Side-chain changes in an antibody Fv against a ribonuclease P protein

The target is the protein component of ribonuclease P from the Patescibacteria group, or possibly one domain of it. The site is a patch of helices and loops mixing hydrophobic, polar and basic side chains. All structures and binding effects here are model predictions, and none is an experimental finding.

Target sequence: MLPRHHRLPLRFFRHQLQKSGRSISTLDLTLYYGSRESPESPSRLAIIISKKLIPSAVKRNLFRRQLQHHLHSLLPTIPVGYDFLILPKPSSLHLNFDQQRESLEKLFSKINTD

Starting Fv: VH: EVQLVESGGGLVQPGGSLRLSCAASGFTLSDYAMHWVRQAPGKGLEWVGWINSYLGLTDYADSVKGRFTISADTSKNTAYLQMNSLRAEDTAVYYCARGHGDNYYWGQGTLVTVSS VL: DIQMTQSPSSLSASVGDRVTITCRASQDIDDGLAWYQQKPGKAPKLLIYSADKLRSGVPSRFSGSGSGTDFTLTISSLQPEDFATYYCQQLFSTSQTFGQGTKVEIK

The two are predicted to dock like this:
């Protein structure tokens, strides 16, 4: 589980981030991201798993928990001062637990923070 | 050492059924995506289906959907391919495989012959 | 299912030749493509993943390129052990379909 101060409130920020933020895509994942008002603010993260990808809510929650575990462990390496929205793609369902971490590391390595 | 051993192949009549087993050793089966791939004599590789046993998800090629079922028994560390309503065109060597990308391992295969 | 079309179906080549095999996907699959080598009576062997990533232990004469819909496997200088059938596989969707194969034969 992500600490509360690292959780992105989706109700207020999802639409803005998808509309006007930057996006990066890999085989397994899509990432939307944008700067927070203060560059020293803790980054906030959310994962959206579509019903189209995983119809069962119970299974979506299992998958979300796996990915959240990895995000928590990767926090020290993730850029500060950003909001991140992560959308899994169909190929991500083939990843084992260690491969999920590697896929997230690859995704975040592509971020441009200039 | 990672090993995958397929078994249960043999001769079966059209319309019959057969269950293949894929016994895994050297890893926990439920930690990995497991695939079935087949190859008809003298032909190319055909992906058959897949299971993620942790999430309880399966998918199948259009050619076998509705006839084949993939399952797993985690207590035996074994994946299964249940084949029903078999046709002559299902004759092939059936491989099980573990993984995705660079971490992909194959068994030796088991022959299924569908003939009257 | 995503259709994968390989070209050519077969080719004849001599030791030392540069060999090029192509694979075209029926839709954009990003870099979600693998290349396999298969010799008679053996299971396939992974050569290339993520379109252009060489698997550890595979000789550097093998290379992959492309993204989107058009992909290429190149063998820069064909060796005697490279006479085999080569397959592409898309990894983009859950149904990870293969191309129909390219047989590389000695001339």
């Amino acid at each position: 589980m992500l600490p509360r101060h690292h959780r992105l409130p989706l109700r207020f920020f999802r639409h803005q981030l998808q509309k006007s933020g930057r996006s990066i895509s890999t085989l397994d994942l899509t990432l939307y991201y944008g700067s927070r008002e203060s560059p020293e603010s803790p980054s906030r993260l959310a994962i959206i798993i579509s019903k189209k990808l995983i119809p069962s809510a119970v299974k979506r929650n299992l998958f979300r928990r796996q990915l959240q575990h990895h995000l928590h462990s990767l926090l020290p390496t993730i850029p500060v001062g950003y909001d991140f929205l992560i959308l899994p793609k169909p190929s991500s369902l083939h990843l084992n637990f260690d491969q999920q971490r590697e896929s997230l590391e690859k995704l975040f390595s592509k971020i441009n923070t200039d | 050492e990672v090993q995958l051993v397929e078994s249960g192949g043999g001769l079966v009549q059209p319309g019959g059924s057969l269950r293949l087993s894929c016994a895994a050793s050297g890893f926990t089966l439920s930690d990995y995506a497991m695939h079935w791939v087949r190859q008809a004599p003298g032909k190319g590789l055909e992906w058959v289906g897949w299971i993620n046993s942790y999430l309880g998800l399966t998918d199948y090629a259009d050619s076998v959907k509705g006839r084949f079922t993939i399952s797993a028994d985690t207590s035996k560390n074994t994946a299964y391919l249940q084949m029903n309503s078999l046709r002559a065109e299902d004759t092939a060597v059936y491989y099980c495989a573990r993984g995705h990308g660079d971490n992909y391992y194959w068994g030796q295969g088991t022959l299924v012959t569908v003939s009257s | 299912d995503i259709q994968m079309t390989q070209s050519p179906s077969s080719l004849s080549a001599s030791v030392g030749d540069r060999v090029t095999i192509t694979c075209r996907a029926s839709q954009d699959i990003d870099d979600g493509l693998a290349w396999y080598q298969q010799k008679p009576g053996k299971a396939p062997k992974l050569l290339i993943y993520s379109a252009d990533k060489l698997r550890s232990g595979v000789p550097s004469r093998f290379s992959g390129s492309g993204s989107g819909t058009d992909f290429t496997l190149t063998i820069s200088s064909l060796q005697p052990e490279d006479f085999a059938t080569y397959y592409c596989q898309q990894l983009f969707s859950t149904s990870q379909t293969f191309g129909q194969g390219t047989k590389v034969e000695i001339k």

Numbering runs sequentially along each chain. Binder residues carry HC or LC for the heavy or light chain, and unprefixed residues are the target's. At the start, the HC loops face Lys59, Leu62, Phe63, Gln66, Gln99 and the stretch from Leu93 to Asn96, while the LC loops face Leu27, Lys89, Pro90, His94 and Lys106. Each design is built on and compared with the best one so far, which I'll call the working design.

The first change is HC L57F in CDR-H2, where the leucine rests against Leu93. In the prediction, this variant behaves as a compromised binder. The model cannot place it on the target with confidence, so there are no new contacts to read. Both side chains are hydrophobic, which suggests a problem of shape: a broad, rigid ring may not fit where a branched leucine does. HC Leu57 stays.

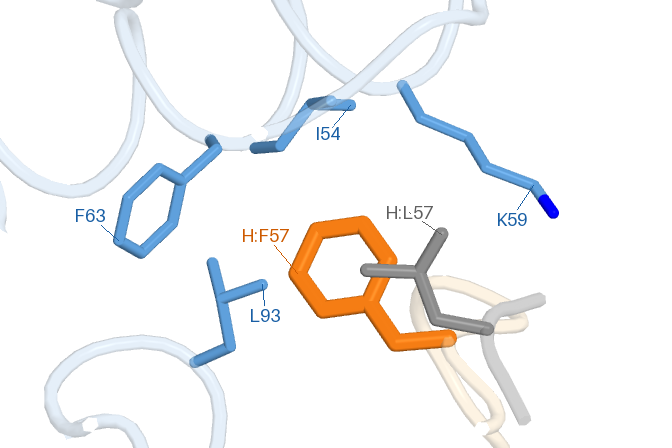
HC L57F with target Ile54, Lys59, Phe63 and Leu93; in the close-ups, the old side chain is gray, the new one orange and the target's residues blue. Only one of the repeated predictions is pictured each time, with dashes for its possible hydrogen bonds; the description keeps to bonds found in a majority of the models.

HC L55D changes another leucine in that loop, one that sits against Leu62 and Phe63 on a target helix. Against the working design, predicted binding is far weaker, and no reliable pose emerges. Aspartate is shorter and charged, so it probably gives up the hydrophobic contact while putting a carboxylate beside side chains that cannot compensate for lost water. The change is dropped.

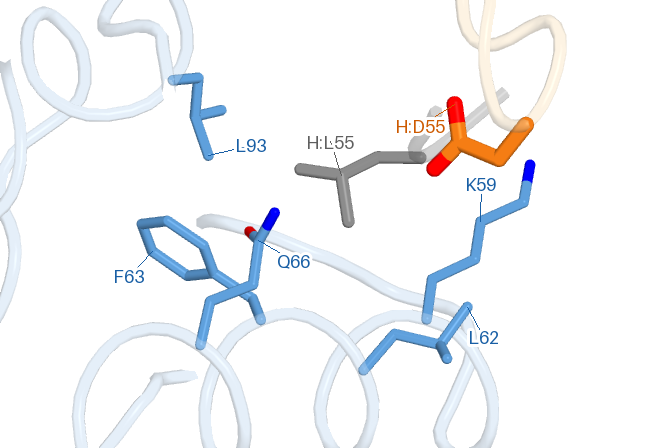
HC L55D, laid onto the earlier design's pose, with target Lys59, Leu62, Phe63, Gln66 and Leu93.

Next is LC G32K+F92I. LC Gly32 in CDR-L1 only grazes Leu27, while LC Phe92 in CDR-L3 lies against Leu27 and Lys89. Carrying this pair, the modelled complex appears much less stable than the working design's. Its geometry is uncertain. A lysine could crowd the space that glycine leaves open, or isoleucine could fit poorly in place of the ring, and this design cannot separate the two. Neither is kept.

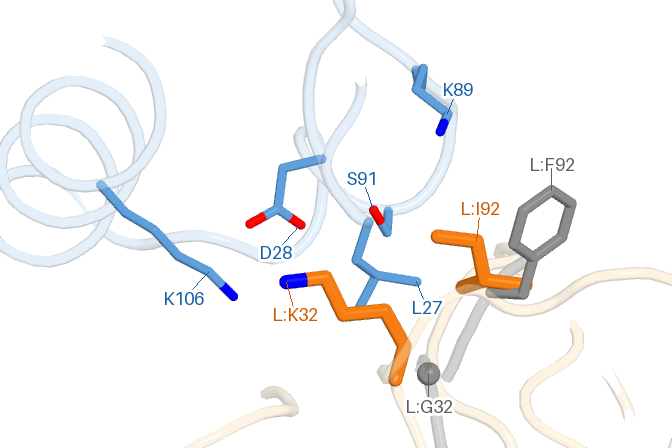
LC G32K+F92I, laid onto the earlier design's pose, with target Leu27, Asp28, Lys89, Ser91 and Lys106.

HC L55I + LC G32V alters the leucine on Leu62 and Phe63 together with the glycine near Leu27. The model suggests that this combination greatly hinders recognition of the target, and it offers no trustworthy arrangement. Isoleucine keeps leucine's size but branches closer to the backbone, while valine adds bulk and restricts a backbone that glycine leaves flexible. Either could be responsible, and both are discarded.

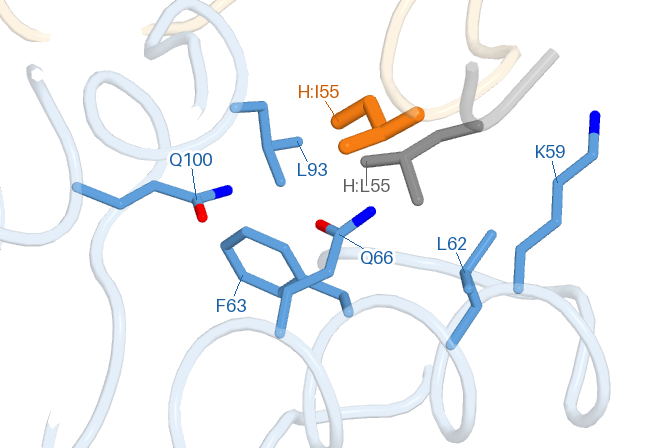
HC L55I with target Lys59, Leu62, Phe63, Gln66, Leu93 and Gln100.

HC Y54V replaces a CDR-H2 tyrosine that leans on Gln66. Binding-wise, the variant is predicted to be essentially unchanged. Valine only brushes Leu62 and Gln66, and elsewhere LC Thr94 picks up a contact with His94. The ring may contribute little, or the new contact may offset its loss. With no net gain, the tyrosine stays.

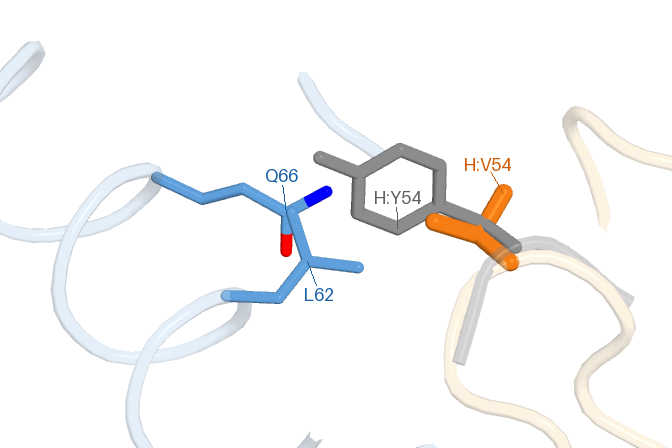
HC Y54V with target Leu62 and Gln66.

HC L55Y puts an aromatic residue in place of the leucine contacting Leu62 and Phe63. If it is applied, binding is expected to go down sharply. The model finds no convincing way to dock this variant. A ring next to Phe63 sounds attractive, but tyrosine is longer, flatter and tipped with a hydroxyl, and this spot seems to need a compact nonpolar group. The leucine is retained.

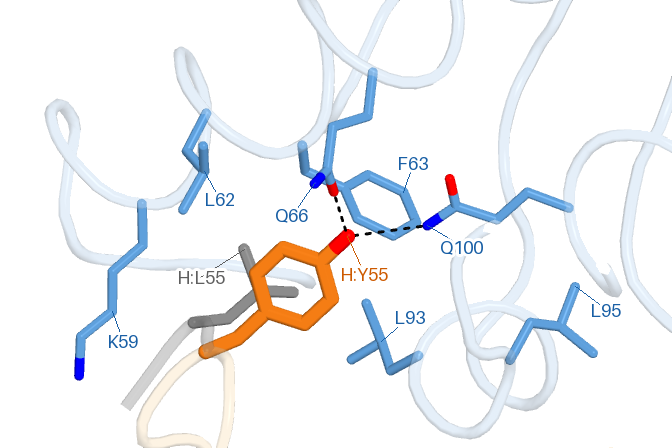
HC L55Y with target Lys59, Leu62, Phe63, Gln66, Leu93, Leu95 and Gln100.

LC D30L changes a CDR-L1 aspartate that skims Ser25, Thr26, Leu27 and Lys89. The variant behaves in the model as a binder roughly equivalent to the working design. Leucine makes the same faint contacts. Since trading a negative charge for a hydrophobic group matters so little, the aspartate probably gains little from being near Lys89. The change is not adopted.

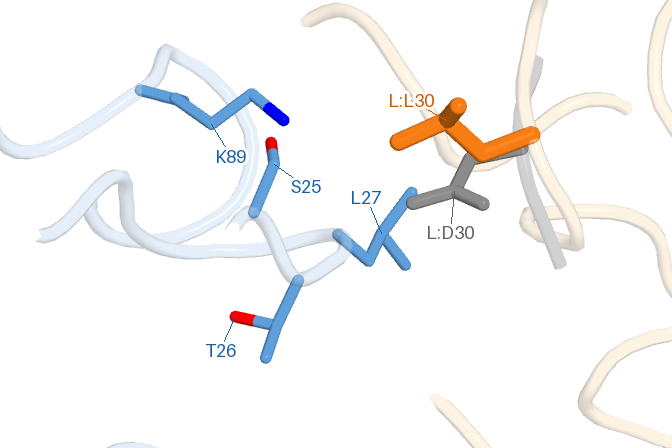
LC D30L with target Ser25, Thr26, Leu27 and Lys89.

HC Y54S swaps the tyrosine on Gln66 for a small polar residue. Compared with the working design, predicted binding is about equivalent. Serine, like valine, makes only glancing contact with Leu62 and Gln66. An aromatic, a small hydrophobic and a small polar residue all fare alike, so this side chain seems to carry little of the interface. The working design stands.

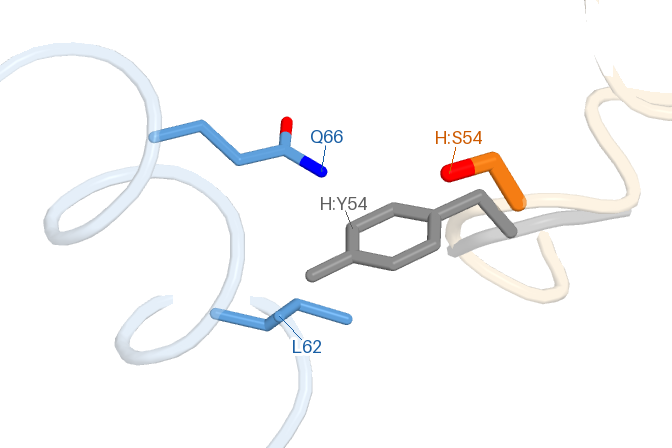
HC Y54S with target Leu62 and Gln66.

HC L55R substitutes a long, positive side chain for the leucine against Leu62 and Phe63. With it, the computed complex appears far less stable than the working design's, and its pose is unreliable. Taken with aspartate and tyrosine, this suggests that the patch wants a close nonpolar fit, which neither charge nor a larger ring supplies. Arginine is dropped.

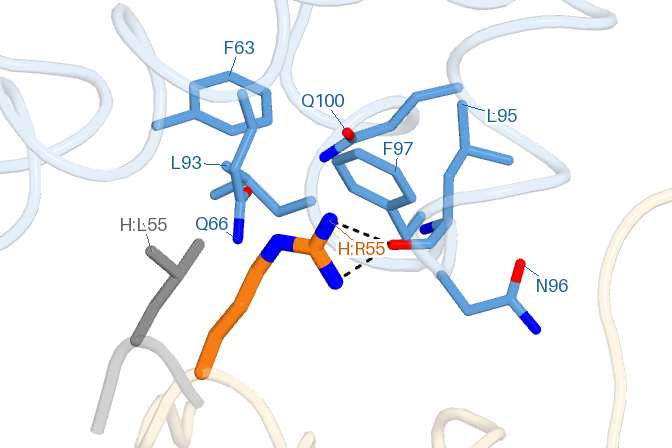
HC L55R with target Phe63, Gln66, Leu93, Leu95, Asn96, Phe97 and Gln100.

LC I29T+G32N changes two CDR-L1 residues that each make slight contact with Leu27. The model suggests that the pair severely hinders recognition, leaving the binding mode unresolved. Threonine might weaken the loop's internal packing, or asparagine might crowd the glycine's position. Every design replacing LC Gly32 has fared badly, but always with a second change, so the case for glycine is circumstantial. Both original residues stay.

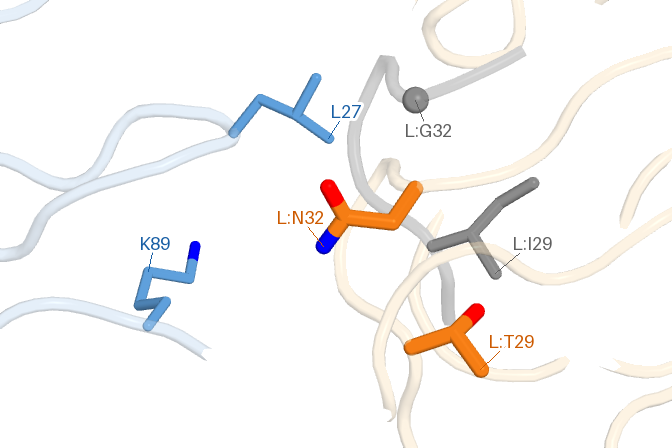
LC I29T+G32N with target Leu27 and Lys89.

In HC A33H + LC L91N, the CDR-H1 alanine is in contact with His94, and the CDR-L3 leucine lies just within reach of Leu27 and Ser91. For binding, this variant is predicted to be heavily impaired. No dependable structure results. Histidine may take up room that His94 needs, or asparagine may disturb the packing of CDR-L3, but the blame cannot be assigned. Neither is carried forward.

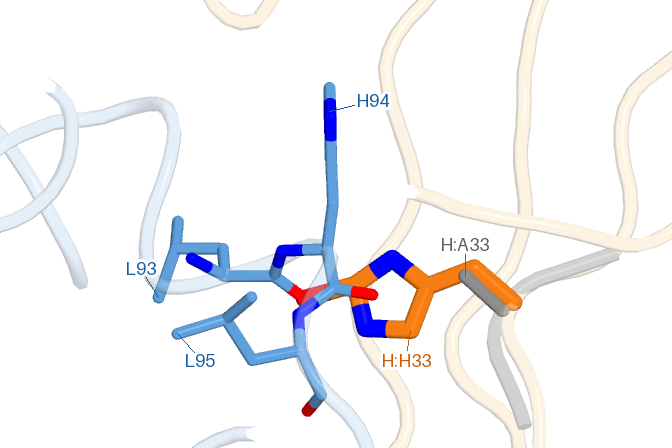
HC A33H with target Leu93, His94 and Leu95.

LC F92K changes only the phenylalanine lying against Leu27 and Lys89. If it is applied, the prediction is that binding will go up. Lysine keeps the contact with Leu27, presumably through its methylene chain, and loses the one with Lys89. The contacts do not explain the gain, although they suggest that Leu27 needs no aromatic partner. This becomes the working design.

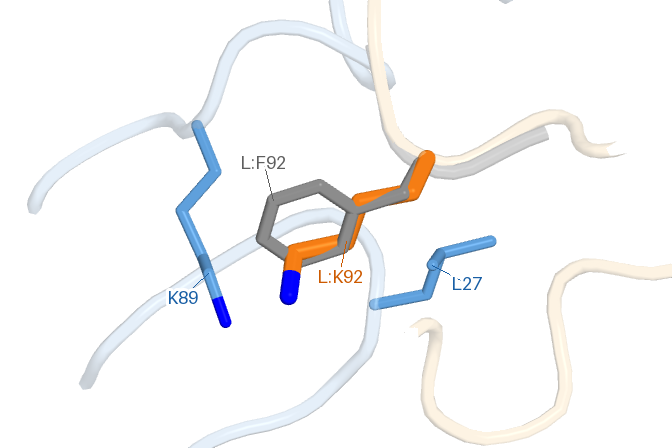
LC F92K with target Leu27 and Lys89.

HC W50G removes a CDR-H2 tryptophan that covers Leu93 and His94 and, in the working design, hydrogen bonds to His94. The variant behaves computationally as a badly compromised binder, with no well-defined pose. Glycine can replace neither the indole's broad surface nor its hydrogen bond, so it probably leaves a cavity in the middle of the interface. The tryptophan stays.

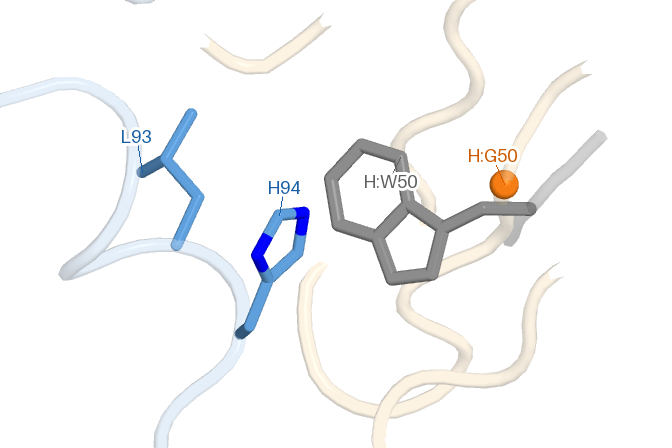
HC W50G with target Leu93 and His94.

HC H100P changes a CDR-H3 histidine whose side chain meets His94 and Leu95 and whose backbone hydrogen bonds to Gln99. Relative to the working design, predicted binding is stronger. Proline keeps the His94 contact and the backbone bond but no longer packs against Leu95. Added contact therefore does not account for the result; proline may instead hold the loop in a suitable shape. It joins LC F92K in the working design.

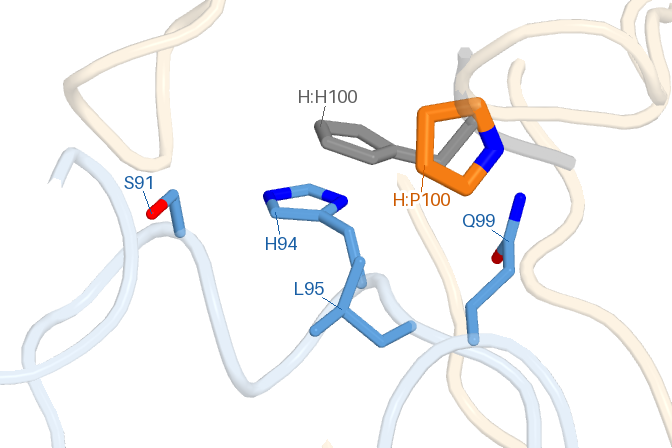
HC H100P with target Ser91, His94, Leu95 and Gln99.

LC D30I+T94I changes the CDR-L1 aspartate, which by now rests on Leu27, and a CDR-L3 threonine that contacts Pro90. Carrying both, the modelled complex appears more stable than the working design's. LC Ile30 only grazes Thr26, Leu27 and Lys89. LC Ile94 keeps Pro90, reaches Leu93 and forms a backbone hydrogen bond to His94, while HC Pro100 gains contact with Leu95. A larger nonpolar group plausibly suits Pro90 and Leu93, but neither change is tested alone, so the credit belongs to the pair. Both are kept.

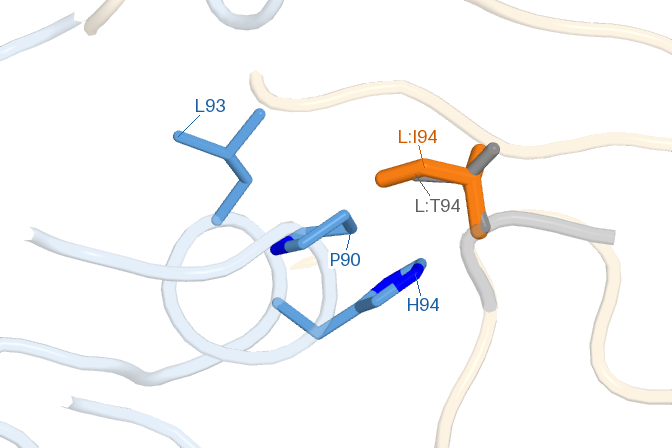
LC T94I with target Pro90, Leu93 and His94.

The best design overall is therefore HC H100P + LC D30I+F92K+T94I. It is predicted to bind far better than the starting Fv, and its interface is modelled with confidence.

Final Fv: VH: EVQLVESGGGLVQPGGSLRLSCAASGFTLSDYAMHWVRQAPGKGLEWVGWINSYLGLTDYADSVKGRFTISADTSKNTAYLQMNSLRAEDTAVYYCARGPGDNYYWGQGTLVTVSS VL: DIQMTQSPSSLSASVGDRVTITCRASQDIIDGLAWYQQKPGKAPKLLIYSADKLRSGVPSRFSGSGSGTDFTLTISSLQPEDFATYYCQQLKSISQTFGQGTKVEIK

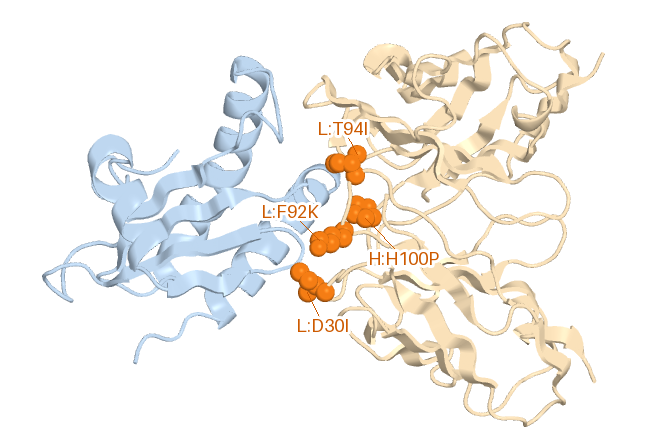
The whole final complex, with the target pale blue, the binder pale orange and the side chains that differ from the start as orange spheres.

The predictions favor a binder that closely surrounds Leu93 and His94. That means a large aromatic at HC 50, leucine at HC 57 and proline at HC 100, with HC Ala33, HC Asn52 and LC Gln96 retained around them. HC 55 wants leucine against Leu62 and Phe63. On the light chain, they favor lysine at LC 92 beside Leu27, and isoleucine at LC 94 together with isoleucine at LC 30. The salt bridge from LC Asp31 to Lys106 is present in both the starting and final designs, though no change tests it.

HC 54 and LC 30 look tolerant of different side chains. The predictions argue against charge or a bulky ring at HC 55, phenylalanine at HC 57 and stripping the side chain from HC 50. Keeping LC Gly32 and HC Ala33 small also looks prudent, although that evidence comes only from paired changes.